The target is a LysR-family regulatory helix-turn-helix protein from Oxalobacteraceae.

Target sequence: MDTKWVEDFICLADTRSFSRSASARHSSQSAFSRRIQSLETWLGTELVDRSSMPPTLTPAGRHFHGIAINLVKQLNQFRNGLGNE

Starting nanobody sequence, numbered sequentially: QVQLVESGGGLVQTGGSLRLSCAASGRIDDDYSMGWFRQAPGKEREFVSSISLLLGFTFYANSVKGRFTISRDNAKNTVYLQMNSLKAEDTAVYYCAARDVTIPLDSGGEGDYYWGQGTQVTVSS

Folding the sequences together gives this model.
Amino acid sequence: MDTKWVEDFICLADTRSFSRSASARHSSQSAFSRRIQSLETWLGTELVDRSSMPPTLTPAGRHFHGIAINLVKQLNQFRNGLGNE
Amino acid sequence: QVQLVESGGGLVQTGGSLRLSCAASGRIDDDYSMGWFRQAPGKEREFVSSISLLLGFTFYANSVKGRFTISRDNAKNTVYLQMNSLKAEDTAVYYCAARDVTIPLDSGGEGDYYWGQGTQVTVSS
């Protein structure tokens, strides 16, 4: 599992566009889609329902979205490590 | 509540440049995405650009890629849209928008956005 896959998923969830997310990640759409699939394989469940237009999140995808955002926020808080509050 | 105030619109010739600003008041932090939509007369409001405050990623509509650049000033809760190589088709009211990304985009519609009042951009030949 690559932590970049978590950021890729957040981009997709926020845009609901493989094209726009891949562009933001400086990646081809096919490479971006493969990274999302890699995350899904690692988690053992589908996160994205590709049959809808625009793509939507599965129930597992909606649940993981909250986890993914909290993970990034906690890492950022640790990196800012100053306890400025 | 989040309030958004746009500035920087105006009249410019084809090929010219403008920089739009959007200042957010109220609580804006890494939980938000901020960006720009536009609406030309007789058309639906369309996405232009956004920036994730959490991740710093920038997003663009195909029609503006390479010409427009979105950026932010974290210290001021302000985002900017630098618009270069302007074309007549860029004429529209430009709206600043913000969305709390911790609230998932709902199947019943687009996620709830906070909207500014809009600023007119007119590109004359």

All structures and binding outcomes are computed predictions, untested by experiment.

## Round 1: D30S

Binder D30, in CDR1, only grazes target N76. Under D30S, predicted affinity holds about steady, and the starting design remains the parent sequence. Serine makes no stable contact, suggesting that this position contributes little.

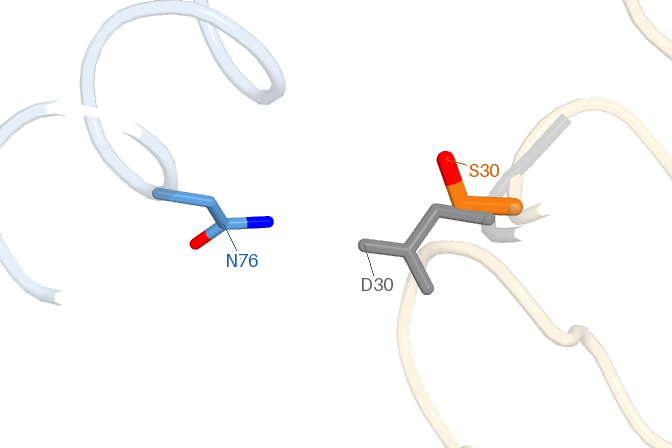
D30S beside target N76, with the old side chain gray, the new one orange and the target blue. Dashes in these pictures mark polar contacts in a single prediction; the text goes by what most predictions agree on, which may be fewer bonds.

## Round 2: S33A

Binder S33, also in CDR1, has no consistent target partner. Predicted affinity after S33A stands far below that of the parent sequence. The variant cannot be placed confidently on the target, a loss the contacts do not explain.

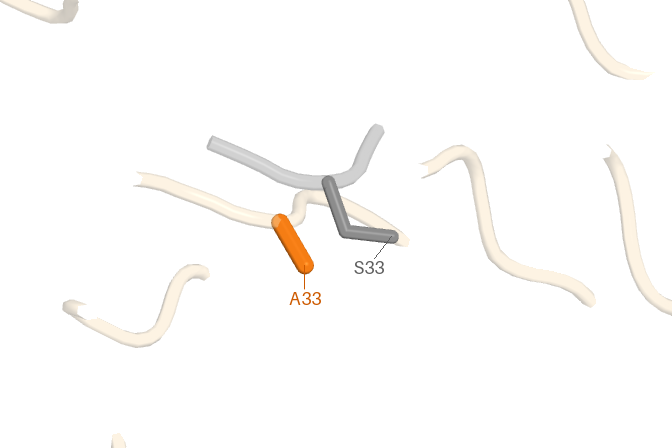
S33A, with no target residue near enough to draw.

## Round 3: L55H and D106N

In CDR2, L55 rests against target E7 and I10, while D106 in CDR3 brushes target R16. The paired mutations are predicted to be strongly unfavorable. No reliable complex emerges. Polar histidine may suit the leucine's site poorly, but its effect is inseparable from that of D106N.

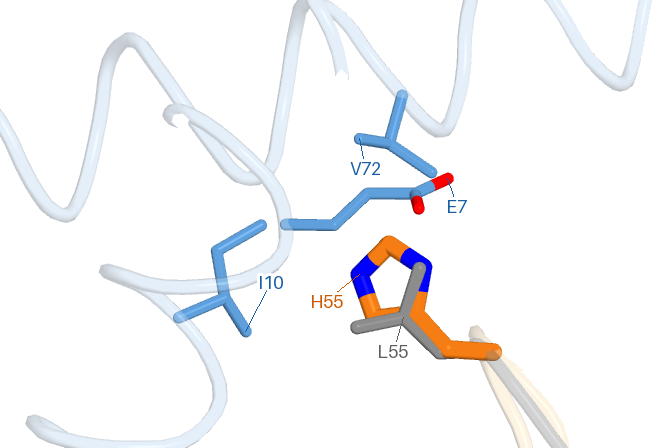
L55H overlaid on the parent's pose, near target E7, I10 and V72.

## Round 4: D31K, L54P and L105M

Binder D31 forms a salt bridge with target K73, L54 covers target I69 and V72, and L105 lies against target R16. Following these mutations, the target is expected to be bound far worse than by the parent sequence. The binding geometry is uncertain. Lysine could repel K73 and proline could distort CDR2, although no single mutation can be blamed.

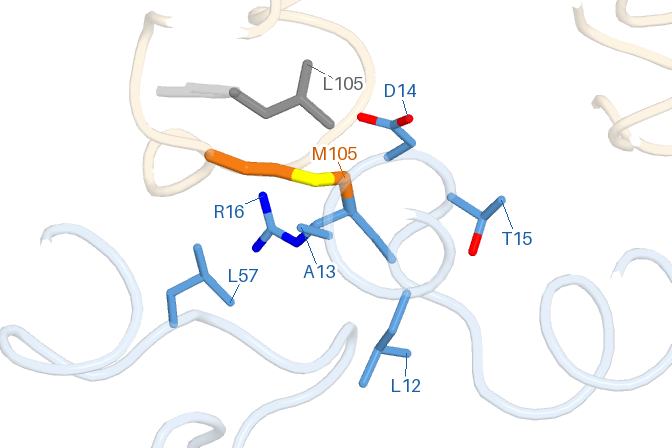
L105M among target residues including D14, T15, R16 and L57.

## Round 5: L55N and R99Y

Binder L55 contacts target E7 and I10, and R99 in CDR3 pairs with the charge of target D14. Under L55N and R99Y, modelled affinity falls sharply. No convincing placement is found, plausibly because the pair removes both a hydrophobic side chain and a salt bridge.

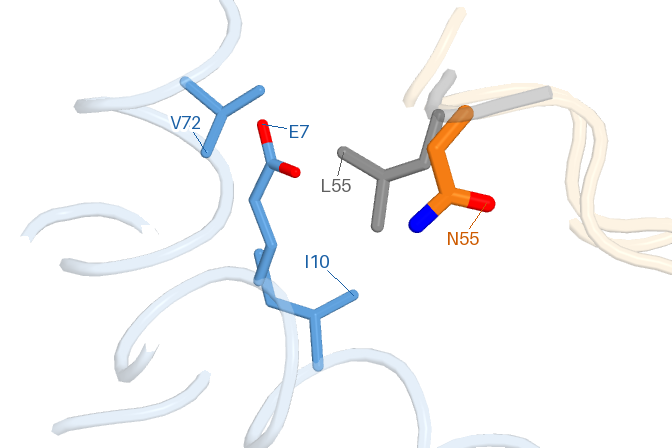
L55N near target E7, I10 and V72.

## Round 6: S52H, F57L and P104L

In CDR2, S52 lacks a stable contact and F57 lies against target C11 and R25; in CDR3, P104 skims target R62. Predicted affinity after the three mutations stands above that of the parent sequence, and all are carried forward.

H52 now meets target D14, binder L57 reaches target A24 as well as C11 and R25, and L104 settles against target L57, R62 and H65. Elsewhere, binder L54, L55 and T102 gain target K73, C11 and I69, respectively, while framework F47 loses target R20. Broader packing by both loops probably explains the gain, though each mutation's share is unknown.

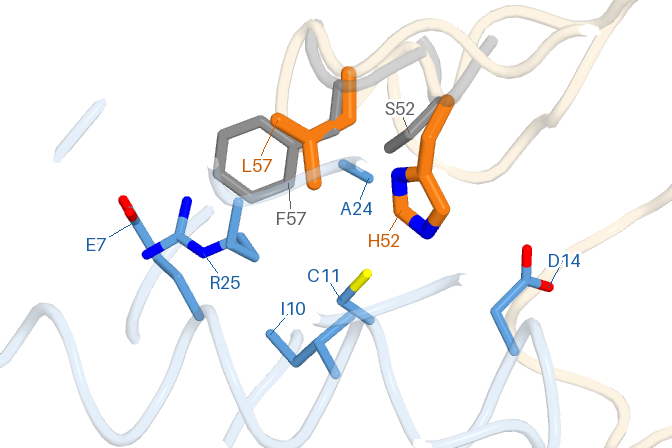
F57L and S52H with target residues including C11, D14, A24 and R25.

## Round 7: D106G

In the new parent sequence, D106 forms a salt bridge with target R62. Glycine here is computed to be highly unfavorable. The variant has no dependable bound arrangement, which suggests that the charge pair matters, although glycine may also loosen CDR3.

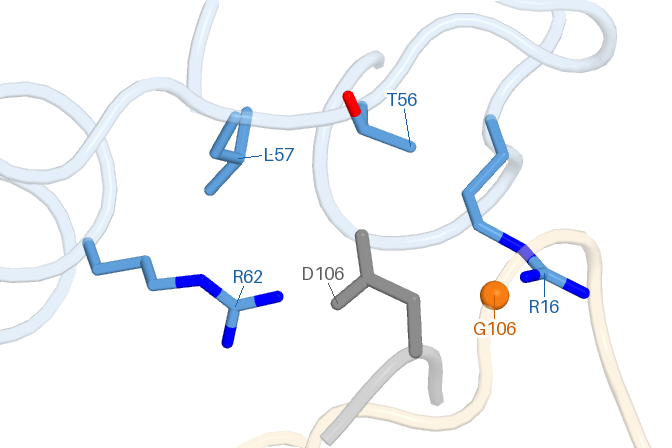
D106G overlaid on the parent's pose, near target R16, T56, L57 and R62.

## Round 8: T58F and V101I

Binder T58 lightly touches target A24, and V101 just reaches target D14, H65 and I69. Following T58F and V101I, the target is predicted to be bound better than by the parent sequence, and both are kept. F58 remains marginal at A24, whereas I101 packs against I69. Isoleucine's extra carbon may close a small hydrophobic gap, though F58 could also contribute.

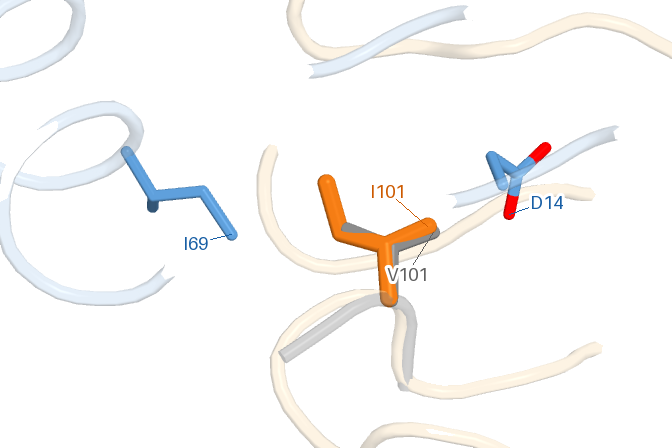
V101I beside target D14 and I69.

## Round 9: L55T, I101F and L104W

Binder L55 sits against target E7, I10 and C11, I101 against target I69, and L104 against target L57, R62 and H65. Under these mutations, predicted affinity drops steeply. No trustworthy complex results. Threonine may be too short and polar, or the aromatic rings too bulky for sites that accommodate aliphatic side chains.

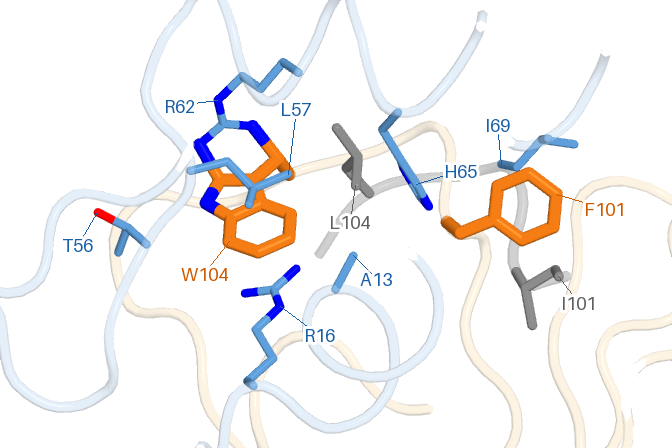
L104W and I101F with target residues including L57, R62, H65 and I69.

## Round 10: S33A

Binder S33 still makes no lasting target contact when S33A recurs. Computed affinity after the mutation again stands far below that of the parent sequence. Placement is again uncertain. The same loss in two backgrounds hints that the hydroxyl supports the nanobody's own loop structure.

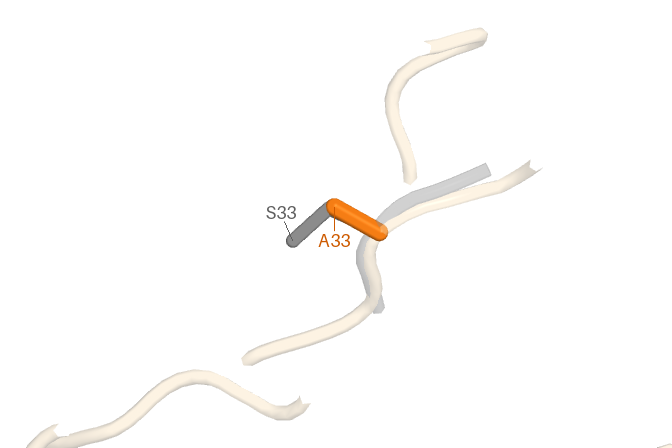
S33A overlaid on the parent's pose, with no target residue close enough to show.

## Round 11: L54Y, L104P and S107D

Binder L54 engages target I69, V72 and K73, L104 engages target L57, R62 and H65, and S107 has no regular partner. The combination is predicted to be very unfavorable. Its contacts cannot be assigned reliably. Proline presumably gives up the leucine's packing, while tyrosine may crowd the target helix.

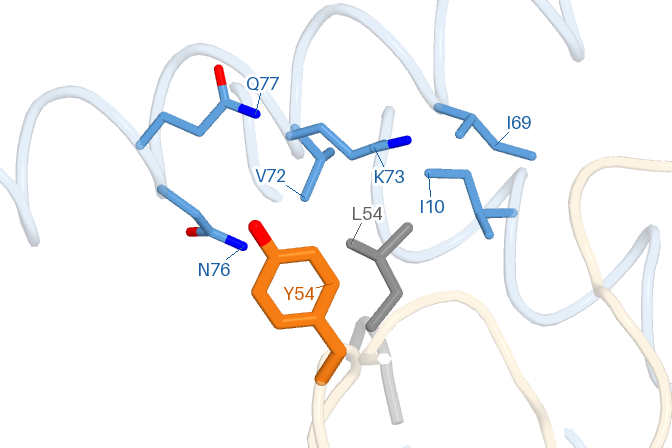
L54Y overlaid on the parent's pose, near target residues including I69, V72 and K73.

## Round 12: L57F and I101V

These mutations restore two starting residues, replacing binder L57, which contacts target C11, A24 and R25, and I101, which contacts target I69. Following the reversions, the target is expected to be bound worse than by the parent sequence.

F57 keeps R25 but trades C11 and A24 for target E7, and V101 makes only glancing contacts. Binder F47 and F59 gain target R20, apparently too little to offset the poorer fit at one or both mutated sites.

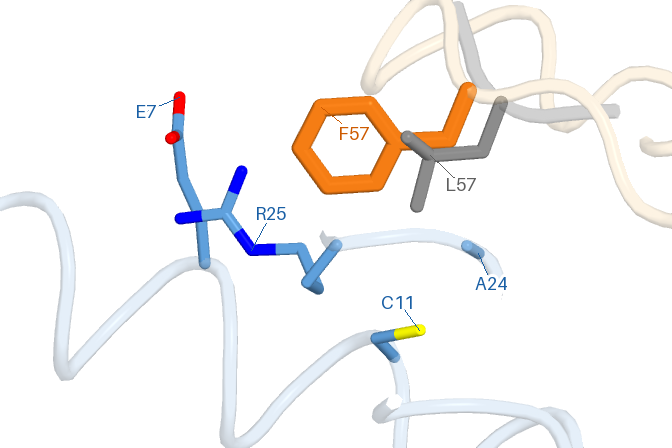
L57F among target E7, C11, A24 and R25.

## Round 13: D112Y

Binder D112, in CDR3, has no persistent contact with the target. Under D112Y, predicted affinity goes up, and the mutation joins the parent sequence. Tyrosine finds no stable partner either, and binder F59 loses target C11, so the contacts do not account for the gain. An indirect effect on loop shape is possible.

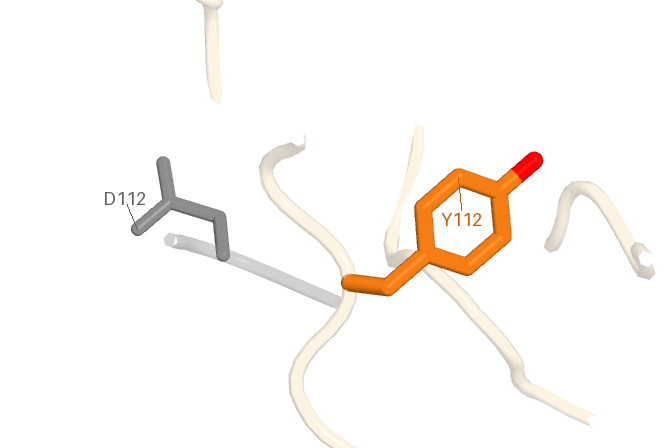
D112Y, with no target residue within drawing range.

## Round 14: L104Q, D106Q and G108W

Binder L104 lies against target L57, R62 and H65, D106 pairs with that same arginine, and G108 has no steady partner. Modelled affinity after these mutations stands below that of the parent sequence.

Q104 retains only R62, packing against it and hydrogen bonding to its backbone. Q106 merely brushes target R16, and W108 lies on target T15 and R20. These contacts seem not to repay the lost salt bridge and leucine packing.

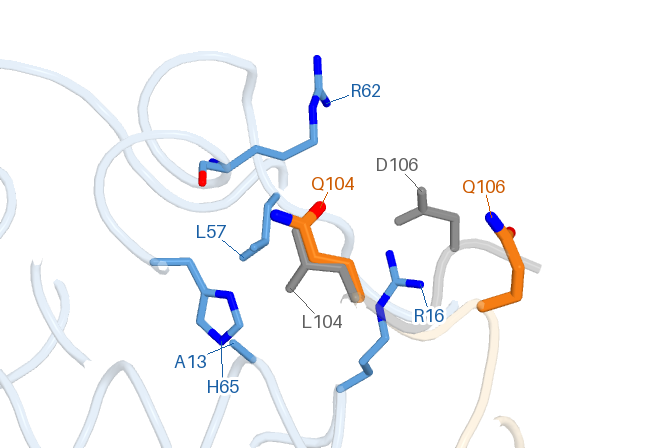
L104Q and D106Q with target A13, R16, L57, R62 and H65.

## Round 15: D31E, L55M and I101T

Binder D31 packs and pairs with target K73, L55 contacts target E7, I10 and C11, and I101 meets target I69. Together, the mutations are computed to be strongly unfavorable. E31 keeps the salt bridge without the packing, M55 loses C11, and T101 only grazes target D14, H65 and I69. Several small losses of fit probably add up.

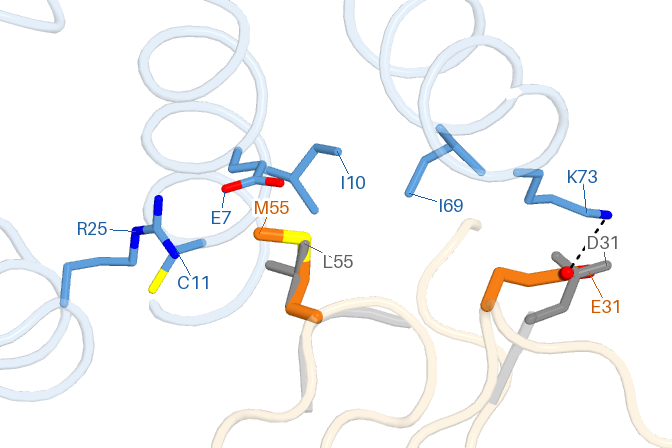
L55M and D31E with target residues including E7, I10, C11 and K73.

## Round 16: L57F and I101E

Binder L57 rests on target C11, A24 and R25, and I101 on target I69. Following L57F and I101E, the target is predicted to be bound far worse than by the parent sequence.

E101 brings a negative charge close to target D14, and F57 now contacts C11 and D14. Binder H52 loses D14 and L55 loses C11, although binder D29 gains a salt bridge with target K73. Charge repulsion is a likely reason why the loss exceeds that of round 12, where L57F accompanies valine.

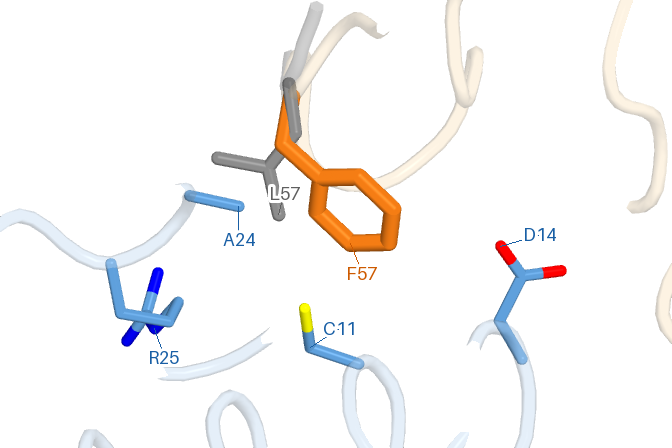
L57F among target C11, D14, A24 and R25.

## What the target favors

The best design carries S52H, F57L, T58F, V101I, P104L and D112Y. It is predicted to bind far better than the starting nanobody, with moderate confidence in the modelled interface.

Final sequence: QVQLVESGGGLVQTGGSLRLSCAASGRIDDDYSMGWFRQAPGKEREFVSSIHLLLGLFFYANSVKGRFTISRDNAKNTVYLQMNSLKAEDTAVYYCAARDITILLDSGGEGYYYWGQGTQVTVSS

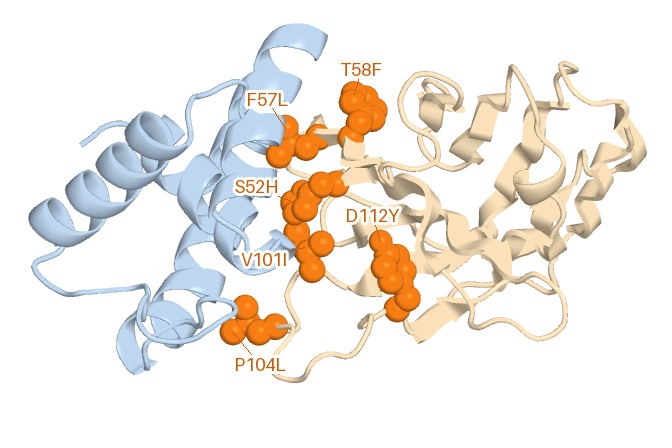
The final complex, with the target pale blue, the binder pale orange and the mutated side chains as orange spheres.

The predictions favor medium-sized aliphatic side chains on the binder: L54 and I101 around target I69, L55 at target E7, I10 and C11, L57 at target C11, A24 and R25, and L104 at target L57, R62 and H65. Binder H52, F59, T102 and L105 extend this packing. Complementary charges accompany it, with binder D31, R99 and D106 opposite target K73, D14 and R62, respectively. Binder S33 and Y112 are also preferred, despite lacking stable target contacts.

The predictions most directly disfavor alanine at binder position 33 and glycine at 106. Less certainly, because these mutations occur in combinations, they argue against replacing the aliphatic residues with aromatic or polar side chains or proline, and against placing a like charge beside target D14 or K73.